The binder covers a helical surface of an SCP2 domain-containing protein from Pseudomonadota, where leucine, isoleucine, methionine and phenylalanine side chains lie among polar groups and arginines. The binder is a nanobody (VHH), and residues are numbered sequentially along each chain, not by an antibody scheme. All structures and binding effects are computed from a model's assessment of the interface, not measured.

Target sequence: MTLPLETLKERAAGDALLARFALDFDCALLIGDGDTDWLVRITRGEVVQVTKGPFIMPKTDLRLRAASDTWSKFLAPVPPPGYHDLLALRRFRRIQIEGDIQLMSAYLFYLKRLFALLRA

Starting binder sequence: QVQLVESGGGLVQVGGSLRLSCVVSGSTIDDAIMGWYRQAPGKRREMVADILSEDFTVYAGSVKGRFTISRDNAKKTSYLQMNNVKPEDTGVYYCRLKGERIYWGQGTQVTVSS

Co-folded model of the target and the binder:
């Protein structure tokens, strides 16, 4: 049920792979976990704030929304086939990705690493 | 030894069409972003198109509606279909593979003439 997003800032701090992918990444990232929204603020590649909703018309650059069950499978230590990767989730219509798609493309590997840190 | 080999460049008349291909050896492309970038003389290399997956594509505003990027993961190939070309499309076109590392091809010249 619970995405461990409260700990994301701590998990991301000093991560060498995030730093590798991070060049100038600024993003207001909304993560929808079922009915619960989270806002992750990234400034110059650092996770600087993580806030649990609800929100009223938040300013966001990217929005990643999925059912809580989808997130649970995706973040399992060994995800089931088709749940192992953000693009697999999108291909099978298990996640909705909206917003600045050029930003998504530019920082896809940052985002993949960010979620990998939540599995740990 | 990851290598990217572009082909299909050349001379094309304004309003014409050209199809570029990029064949990757030494790696799969399944989990990579494939891209096409271009550079005109005296200008910075700029993104033309990226393809994150078969149905997830991003285009520069200047080419949207005219160019189409696609991929064939089984053939380890990315394509750029260039339609209704304009003089400003002239430049060297580079294939890019973005995974854990970024790899570039050597480029293929596209020249649009009237």
């Amino acid at each position: 049920m619970t995405l461990p997003l409260e700990t994301l800032k701590e998990r991301a701090a000093g991560d060498a792979l995030l730093a590798r992918f991070a060049l100038d990444f600024d993003c207001a990232l909304l993560i929808g976990d079922g009915d619960t929204d989270w806002l992750v603020r990234i400034t110059r590649g650092e996770v600087v704030q993580v806030t649990k909703g609800p929100f009223i018309m938040p300013k966001t650059d990217l929005r990643l929304r999925a059912a809580s069950d989808t997130w649970s499978k995706f973040l399992a230590p060994v995800p089931p086939p088709g749940y192992h990767d953000l693009l697999a989730l999108r291909r099978f219509r298990r996640i909705q990705i909206e917003g600045d798609i050029q930003l998504m493309s530019a920082y896809l590997f940052y985002l993949k690493r960010l979620f990998a840190l939540l599995r740990a | 030894q990851v290598q990217l080999v572009e082909s299909g460049g050349g001379l094309v008349q304004v309003g014409g069409s050209l199809r570029l291909s990029c064949v990757v050896s030494g790696s799969t492309i399944d989990d990579a972003i494939m891209g096409w970038y271009r550079q005109a003389p005296g200008k910075r290399r700029e993104m033309v198109a990226d393809i994150l997956s078969e149905d997830f594509t991003v285009y520069a505003g200047s080419v949207k509606g005219r160019f189409t990027i696609s991929r064939d993961n089984a053939k380890k190939t990315s394509y750029l279909q260039m339609n209704n070309v304009k003089p400003e499309d002239t430049g060297v076109y580079y294939c890019r593979l973005k995974g854990e590392r970024i790899y570039w091809g050597q480029g293929t010249q596209v020249t649009v003439s009237s």

The starting binder serves as the current lead, and the first design applies I33G+D55F+G99M to it. Binder Ile33 in CDR1 rests against target Leu108 and Phe109, Asp55 in CDR2 forms a salt bridge and a backbone hydrogen bond with target Arg90, and Gly99 in CDR3 grazes target Phe109. Predicted affinity is much lower, and no reliable binding geometry emerges. Losing both a nonpolar contact and a charge pair is a plausible cause.

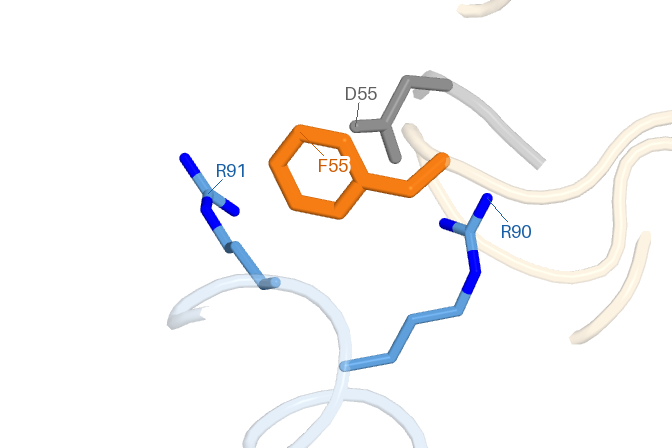
D55F is shown near target Arg90 and Arg91, with the old side chain gray, the new one orange and target residues blue. In every panel, a dashed line is a polar contact in that particular model; the discussion ignores those that don't recur across predictions.

E100R+R101H alters CDR3, where the backbone of binder Glu100 hydrogen-bonds to target Arg20 and binder Arg101 places a like charge near that same arginine. Predicted affinity is essentially unchanged, and the current lead stays. Both new residues only brush target Arg20, with binder Arg100 also skimming target Phe21, while binder Leu52 gains contact with target Leu108. The original interactions may contribute little, or the changes may cancel.

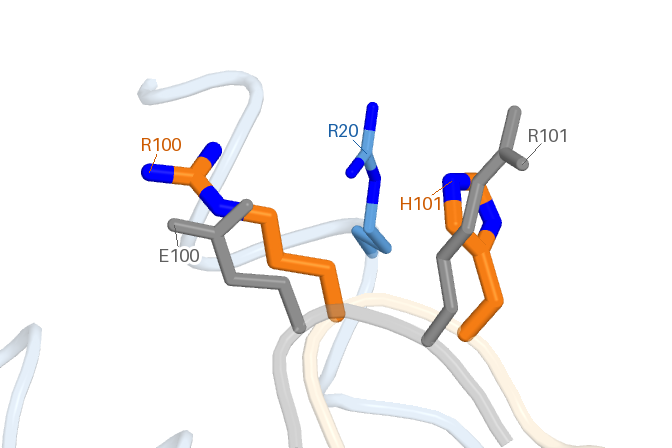
E100R+R101H is shown with target Arg20.

In L52I+E54S, the mutations fall on CDR2 residues Leu52, which lies against target Ser105, and Glu54, which just reaches target Arg91. The calculation strongly disfavors the pair and cannot place the binder with confidence. Isoleucine branches closer to the backbone than leucine and may fit poorly, but the sparse original contacts do not explain so large a loss.

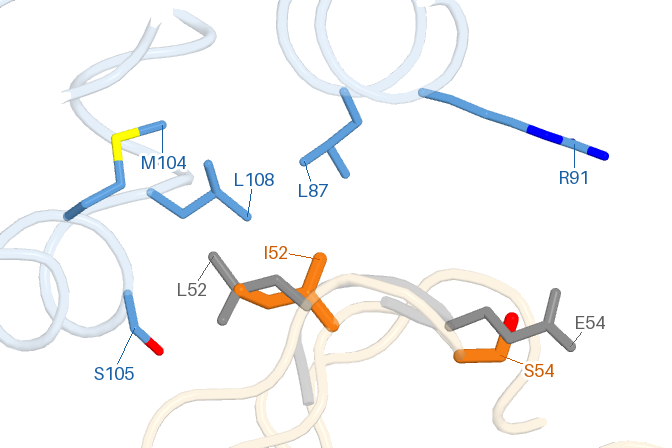
L52I+E54S is shown among target Leu87, Arg91, Met104, Ser105 and Leu108.

E54L+V58D replaces binder Glu54, at the fringe of target Arg91, and binder Val58, which sits against target Ile101 and Gln102. The result is a large predicted loss, without a dependable model of the complex. A carboxylate is costly to strip of water beside an isoleucine, which makes V58D a reasonable suspect, although its effect is not isolated.

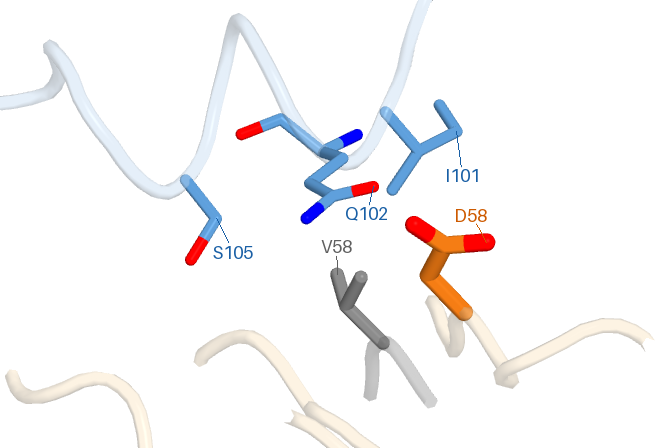
V58D is shown beside target Ile101, Gln102 and Ser105.

V58Q+K98V changes the same valine together with CDR3 Lys98, which hydrogen-bonds to the backbone of target Ala106 and leans on target Phe109. Predicted affinity decreases. The binder shifts, with its Gln58 hydrogen-bonding to target Asp100 and the backbone of Ile101 and Gln102, and its Val98 meeting target Leu108. Binder Ile33 loses its nonpolar contacts and binder Asp50 its bond to target Ser105, so the new interactions apparently fail to repay those given up.

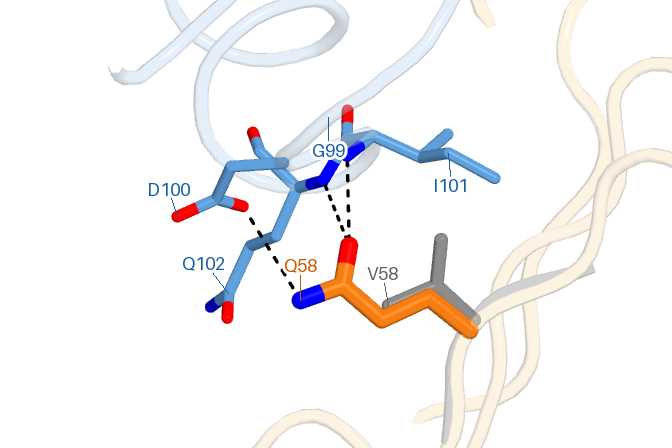
V58Q is shown with target Gly99, Asp100, Ile101 and Gln102.

The next design is D50H+F56E+E100D. Binder Asp50 hydrogen-bonds to target Ser105, binder Phe56 nestles among target Leu87, Arg90, Ile101 and Met104, and binder Glu100 bonds through its backbone to target Arg20. The predicted effect is strongly negative, and the binder's placement becomes uncertain. Exchanging an aromatic ring for a charge in a largely hydrophobic patch is probably costly, though the other mutations may contribute.

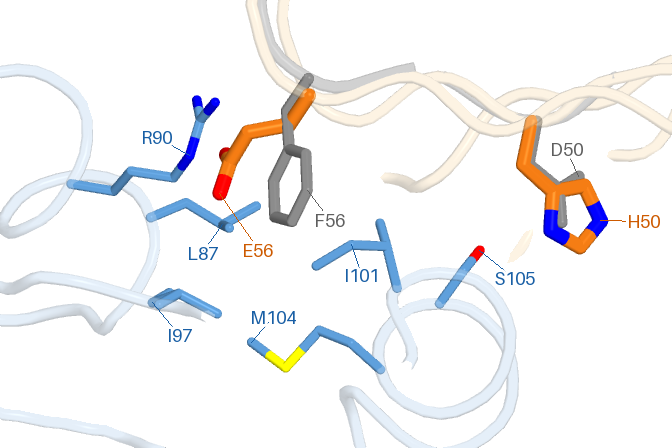
D50H+F56E is shown among target Leu87, Arg90, Ile97, Ile101, Met104 and Ser105.

L52M+K98H replaces the binder leucine beside target Ser105 and the binder lysine that engages target Ala106 and Phe109. Predicted affinity decreases sharply, leaving no trustworthy geometry to inspect. A short, rigid histidine may be unable to reach the target backbone as lysine does, but this design cannot separate the two mutations.

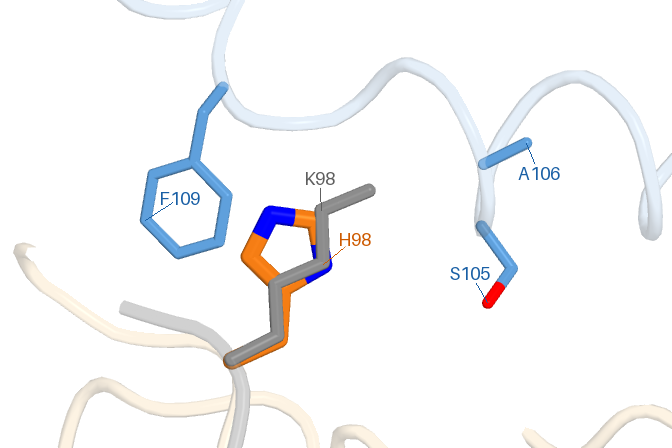
K98H is shown near target Ser105, Ala106 and Phe109.

F56W alone enlarges the CDR2 ring that contacts target Leu87, Arg90, Ile101 and Met104. Predicted affinity is higher, and this design becomes the current lead. Binder Trp56 keeps the last three partners, reaches target Ile97 and hydrogen-bonds to target Ser105, suggesting that a broad ring with a donor group suits this nonpolar patch and its polar rim. The binder also shifts, so that its Asp31 forms a salt bridge with target Arg91 while its Asp50 and Leu52 release target Ser105.

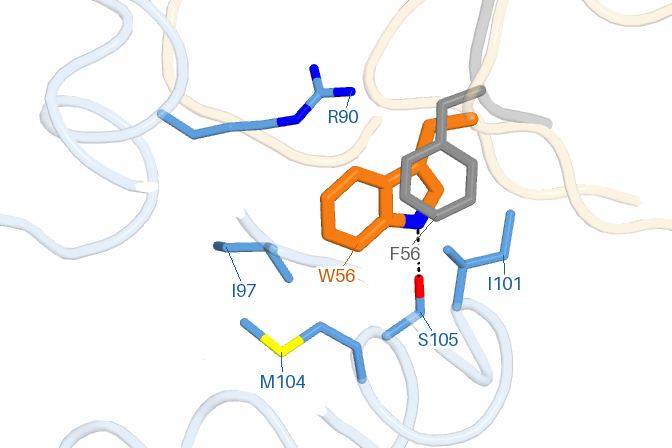
F56W is shown among target Arg90, Ile97, Ile101, Met104 and Ser105.

On the Trp56 background, K98Q replaces a binder lysine that now bonds to the backbone of target Ser105 and lies along target Leu108 and Phe109. The mutation is disfavored by the calculation. Glutamine makes the same contacts, and a like-charge approach between binder Glu100 and target Asp85 disappears, so the contacts do not account for the loss.

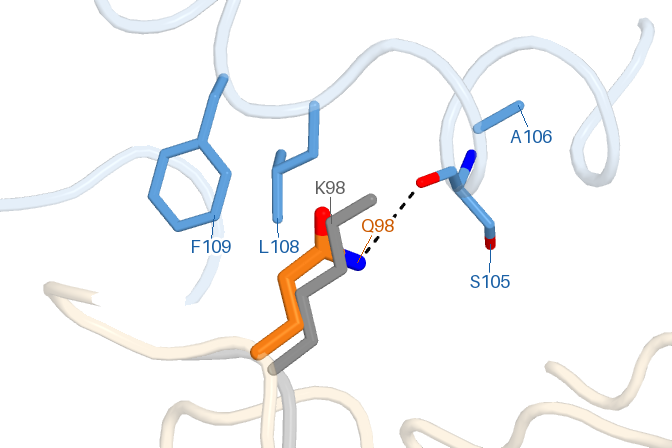
K98Q is shown with target Ser105, Ala106, Leu108 and Phe109.

I33T+V58A+R101T spans all three loops. In the current lead, Ile33 touches target Ser105, Val58 covers target Ile101 and Gln102, and Arg101 grazes target Phe109. A large predicted loss follows, with no well-defined complex. Reduced nonpolar surface at binder positions 33 and 58 may be responsible, although no single mutation can be blamed.

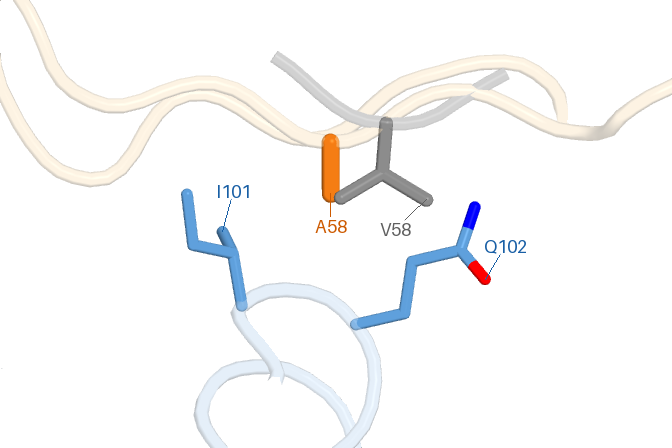
V58A is shown beside target Ile101 and Gln102.

D30G+D31W+T57E replaces binder Asp30, which rests on target Arg91, and binder Asp31, which pairs with that arginine and contacts target Leu87 and Ala88. Binder Thr57 only skims target Ile101. Predicted affinity is far lower. In a shifted complex, binder Trp31 lies against target Asp85, Leu87 and Ala88, while the other new residues make no persistent contact. Loss of the salt bridge, and of the hydrogen bond from binder Ser53 to target Arg90, may outweigh the added packing.

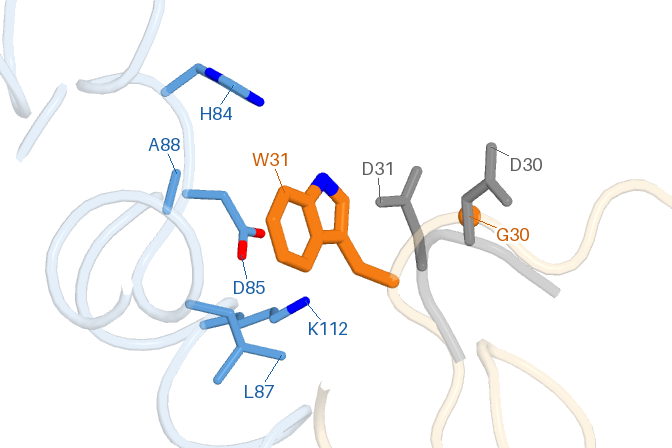
D30G+D31W is shown with target His84, Asp85, Leu87, Ala88 and Lys112.

D31V+T57I+G99M changes binder Asp31 and Thr57, with those same contacts, plus binder Gly99, whose backbone now hydrogen-bonds to target Lys112. The calculation strongly disfavors this design and yields no reliable placement. Valine cannot pair with target Arg91, and methionine may restrict a loop shape that glycine allows; either could contribute.

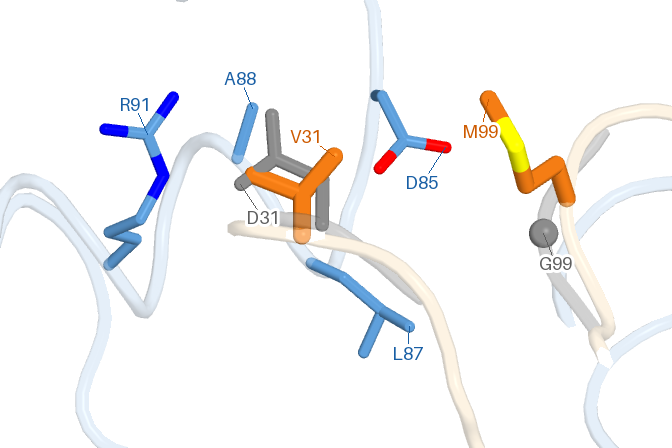
D31V+G99M is shown with target Asp85, Leu87, Ala88 and Arg91.

A32I+W56F enlarges binder Ala32, in marginal contact with target Leu87, and restores phenylalanine where binder Trp56 engages target Arg90, Ile97, Ile101, Met104 and Ser105. The predicted effect is negative. Binder Ile32 scarcely reaches target Phe109, binder Phe56 contacts target Leu87, Arg90 and Ile101, and the salt bridge to target Arg91 is lost. The result agrees with the earlier preference for tryptophan.

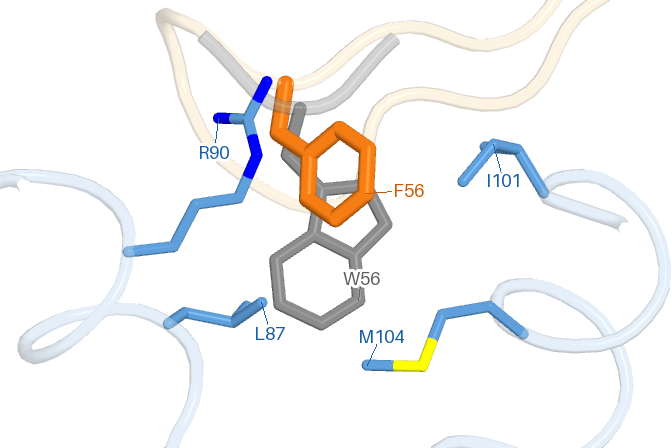
W56F is shown among target Leu87, Arg90, Ile101 and Met104.

A32L+S53T changes the same alanine near target Leu87, along with binder Ser53, which hydrogen-bonds to target Arg90. The pair gives a predicted gain and joins F56W in the current lead. Binder Leu32 settles against target Phe109 and binder Thr53 against target Leu87, while binder Asp30 and Asp31 form hydrogen bonds with target Arg91 and His84, respectively. Better coverage of hydrophobic side chains is a likely reason, although the credit cannot be divided.

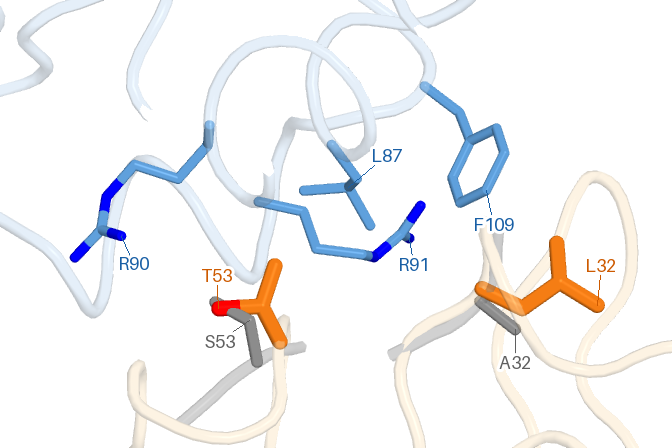
A32L+S53T is shown with target Leu87, Arg90, Arg91 and Phe109.

I33V+E54D+K98Q follows. Binder Ile33 now contacts target Ser105 and Leu108, binder Glu54 has no stable partner, and binder Lys98 bonds to the backbone of target Ser105 and Ala106. Predicted affinity increases, and all three mutations enter the current lead. The binder repositions, with its Val33 on target Phe109 and its Asp54 touching target Leu87 and forming a salt bridge with target Arg90. Binder Gln98 lies among target Phe21, Tyr107 and Phe109 and hydrogen-bonds to the target backbone at Ser105, Ala106, Leu108 and Phe109. Since K98Q alone is disfavored on an earlier background, this network probably depends on the accompanying residues and the new orientation.

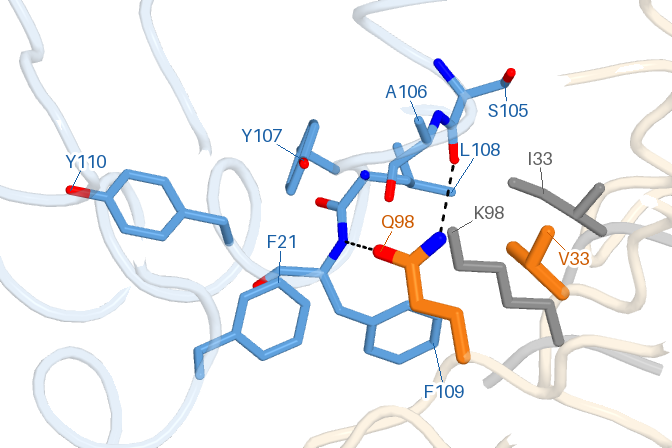
I33V+K98Q is shown with target Phe21 and the stretch from Ser105 to Tyr110.

V33Y+W56Q replaces binder Val33, against target Phe109, and binder Trp56, now against target Leu87, Arg90, Ile101 and Met104. Predicted affinity is much lower, and the complex is no longer modelled with confidence. Glutamine probably cannot replace the broad nonpolar face of tryptophan, and tyrosine may crowd a space that accommodates valine.

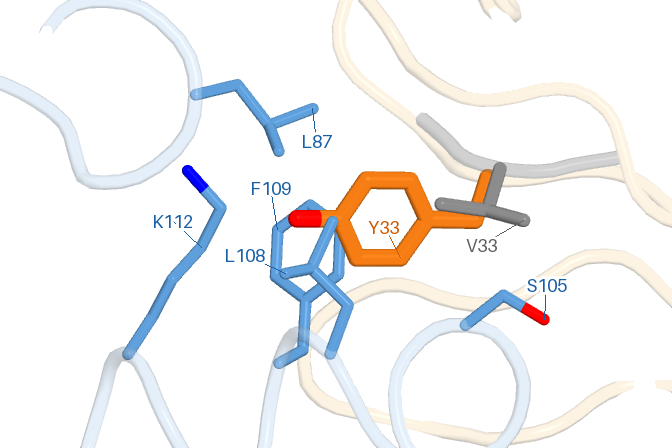
V33Y is shown near target Leu87, Ser105, Leu108, Phe109 and Lys112.

L52M alone changes the binder leucine that contacts target Leu87 and Ser105. The predicted effect is about neutral, and the mutation is not carried forward. Methionine keeps both contacts and adds target Leu108, so a flexible nonpolar chain appears acceptable here. This points toward histidine as the liability in L52M+K98H, although the backgrounds differ.

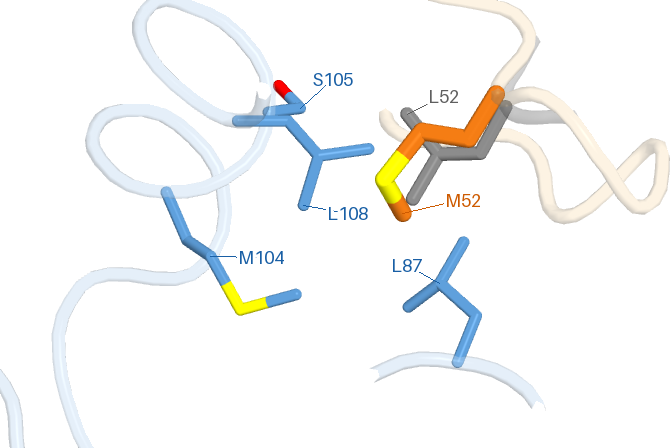
L52M is shown among target Leu87, Met104, Ser105 and Leu108.

The best design overall carries A32L+I33V+S53T+E54D+F56W+K98Q. Its predicted affinity is far higher than that of the starting binder, and its interface is modelled with confidence.

Final binder sequence: QVQLVESGGGLVQVGGSLRLSCVVSGSTIDDLVMGWYRQAPGKRREMVADILTDDWTVYAGSVKGRFTISRDNAKKTSYLQMNNVKPEDTGVYYCRLQGERIYWGQGTQVTVSS

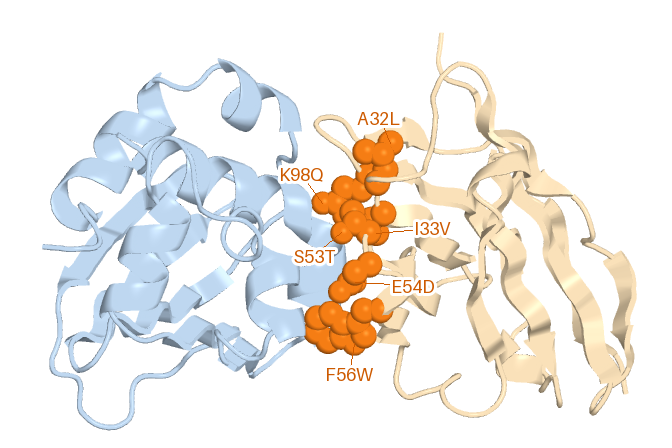
The final complex is shown with the target pale blue, the binder pale orange and side chains that differ from the start as orange spheres.

The predictions favor a binder that covers two neighboring parts of this target. On the patch formed by target Leu87, Arg90, Ile101 and Met104, they prefer a large aromatic residue at binder position 56, with tryptophan ahead of phenylalanine. The best arrangement supports it with valine at 58, leucine or methionine at 52, and a short acid at 54 facing target Arg90. Along target Ser105 to Phe109, they favor binder Leu32, Val33 and Thr53 around the phenylalanine ring, and a flexible side chain at 98 that can hydrogen-bond to the target backbone. Glutamine is favored there only in combination with other mutations.

Designs that put acids at binder positions 56 or 58, remove the ring at 56, greatly shrink or enlarge residue 33, make Asp31 hydrophobic or replace Gly99 with methionine all show large predicted losses. These changes are best avoided, with the caution that each is seen only alongside other mutations.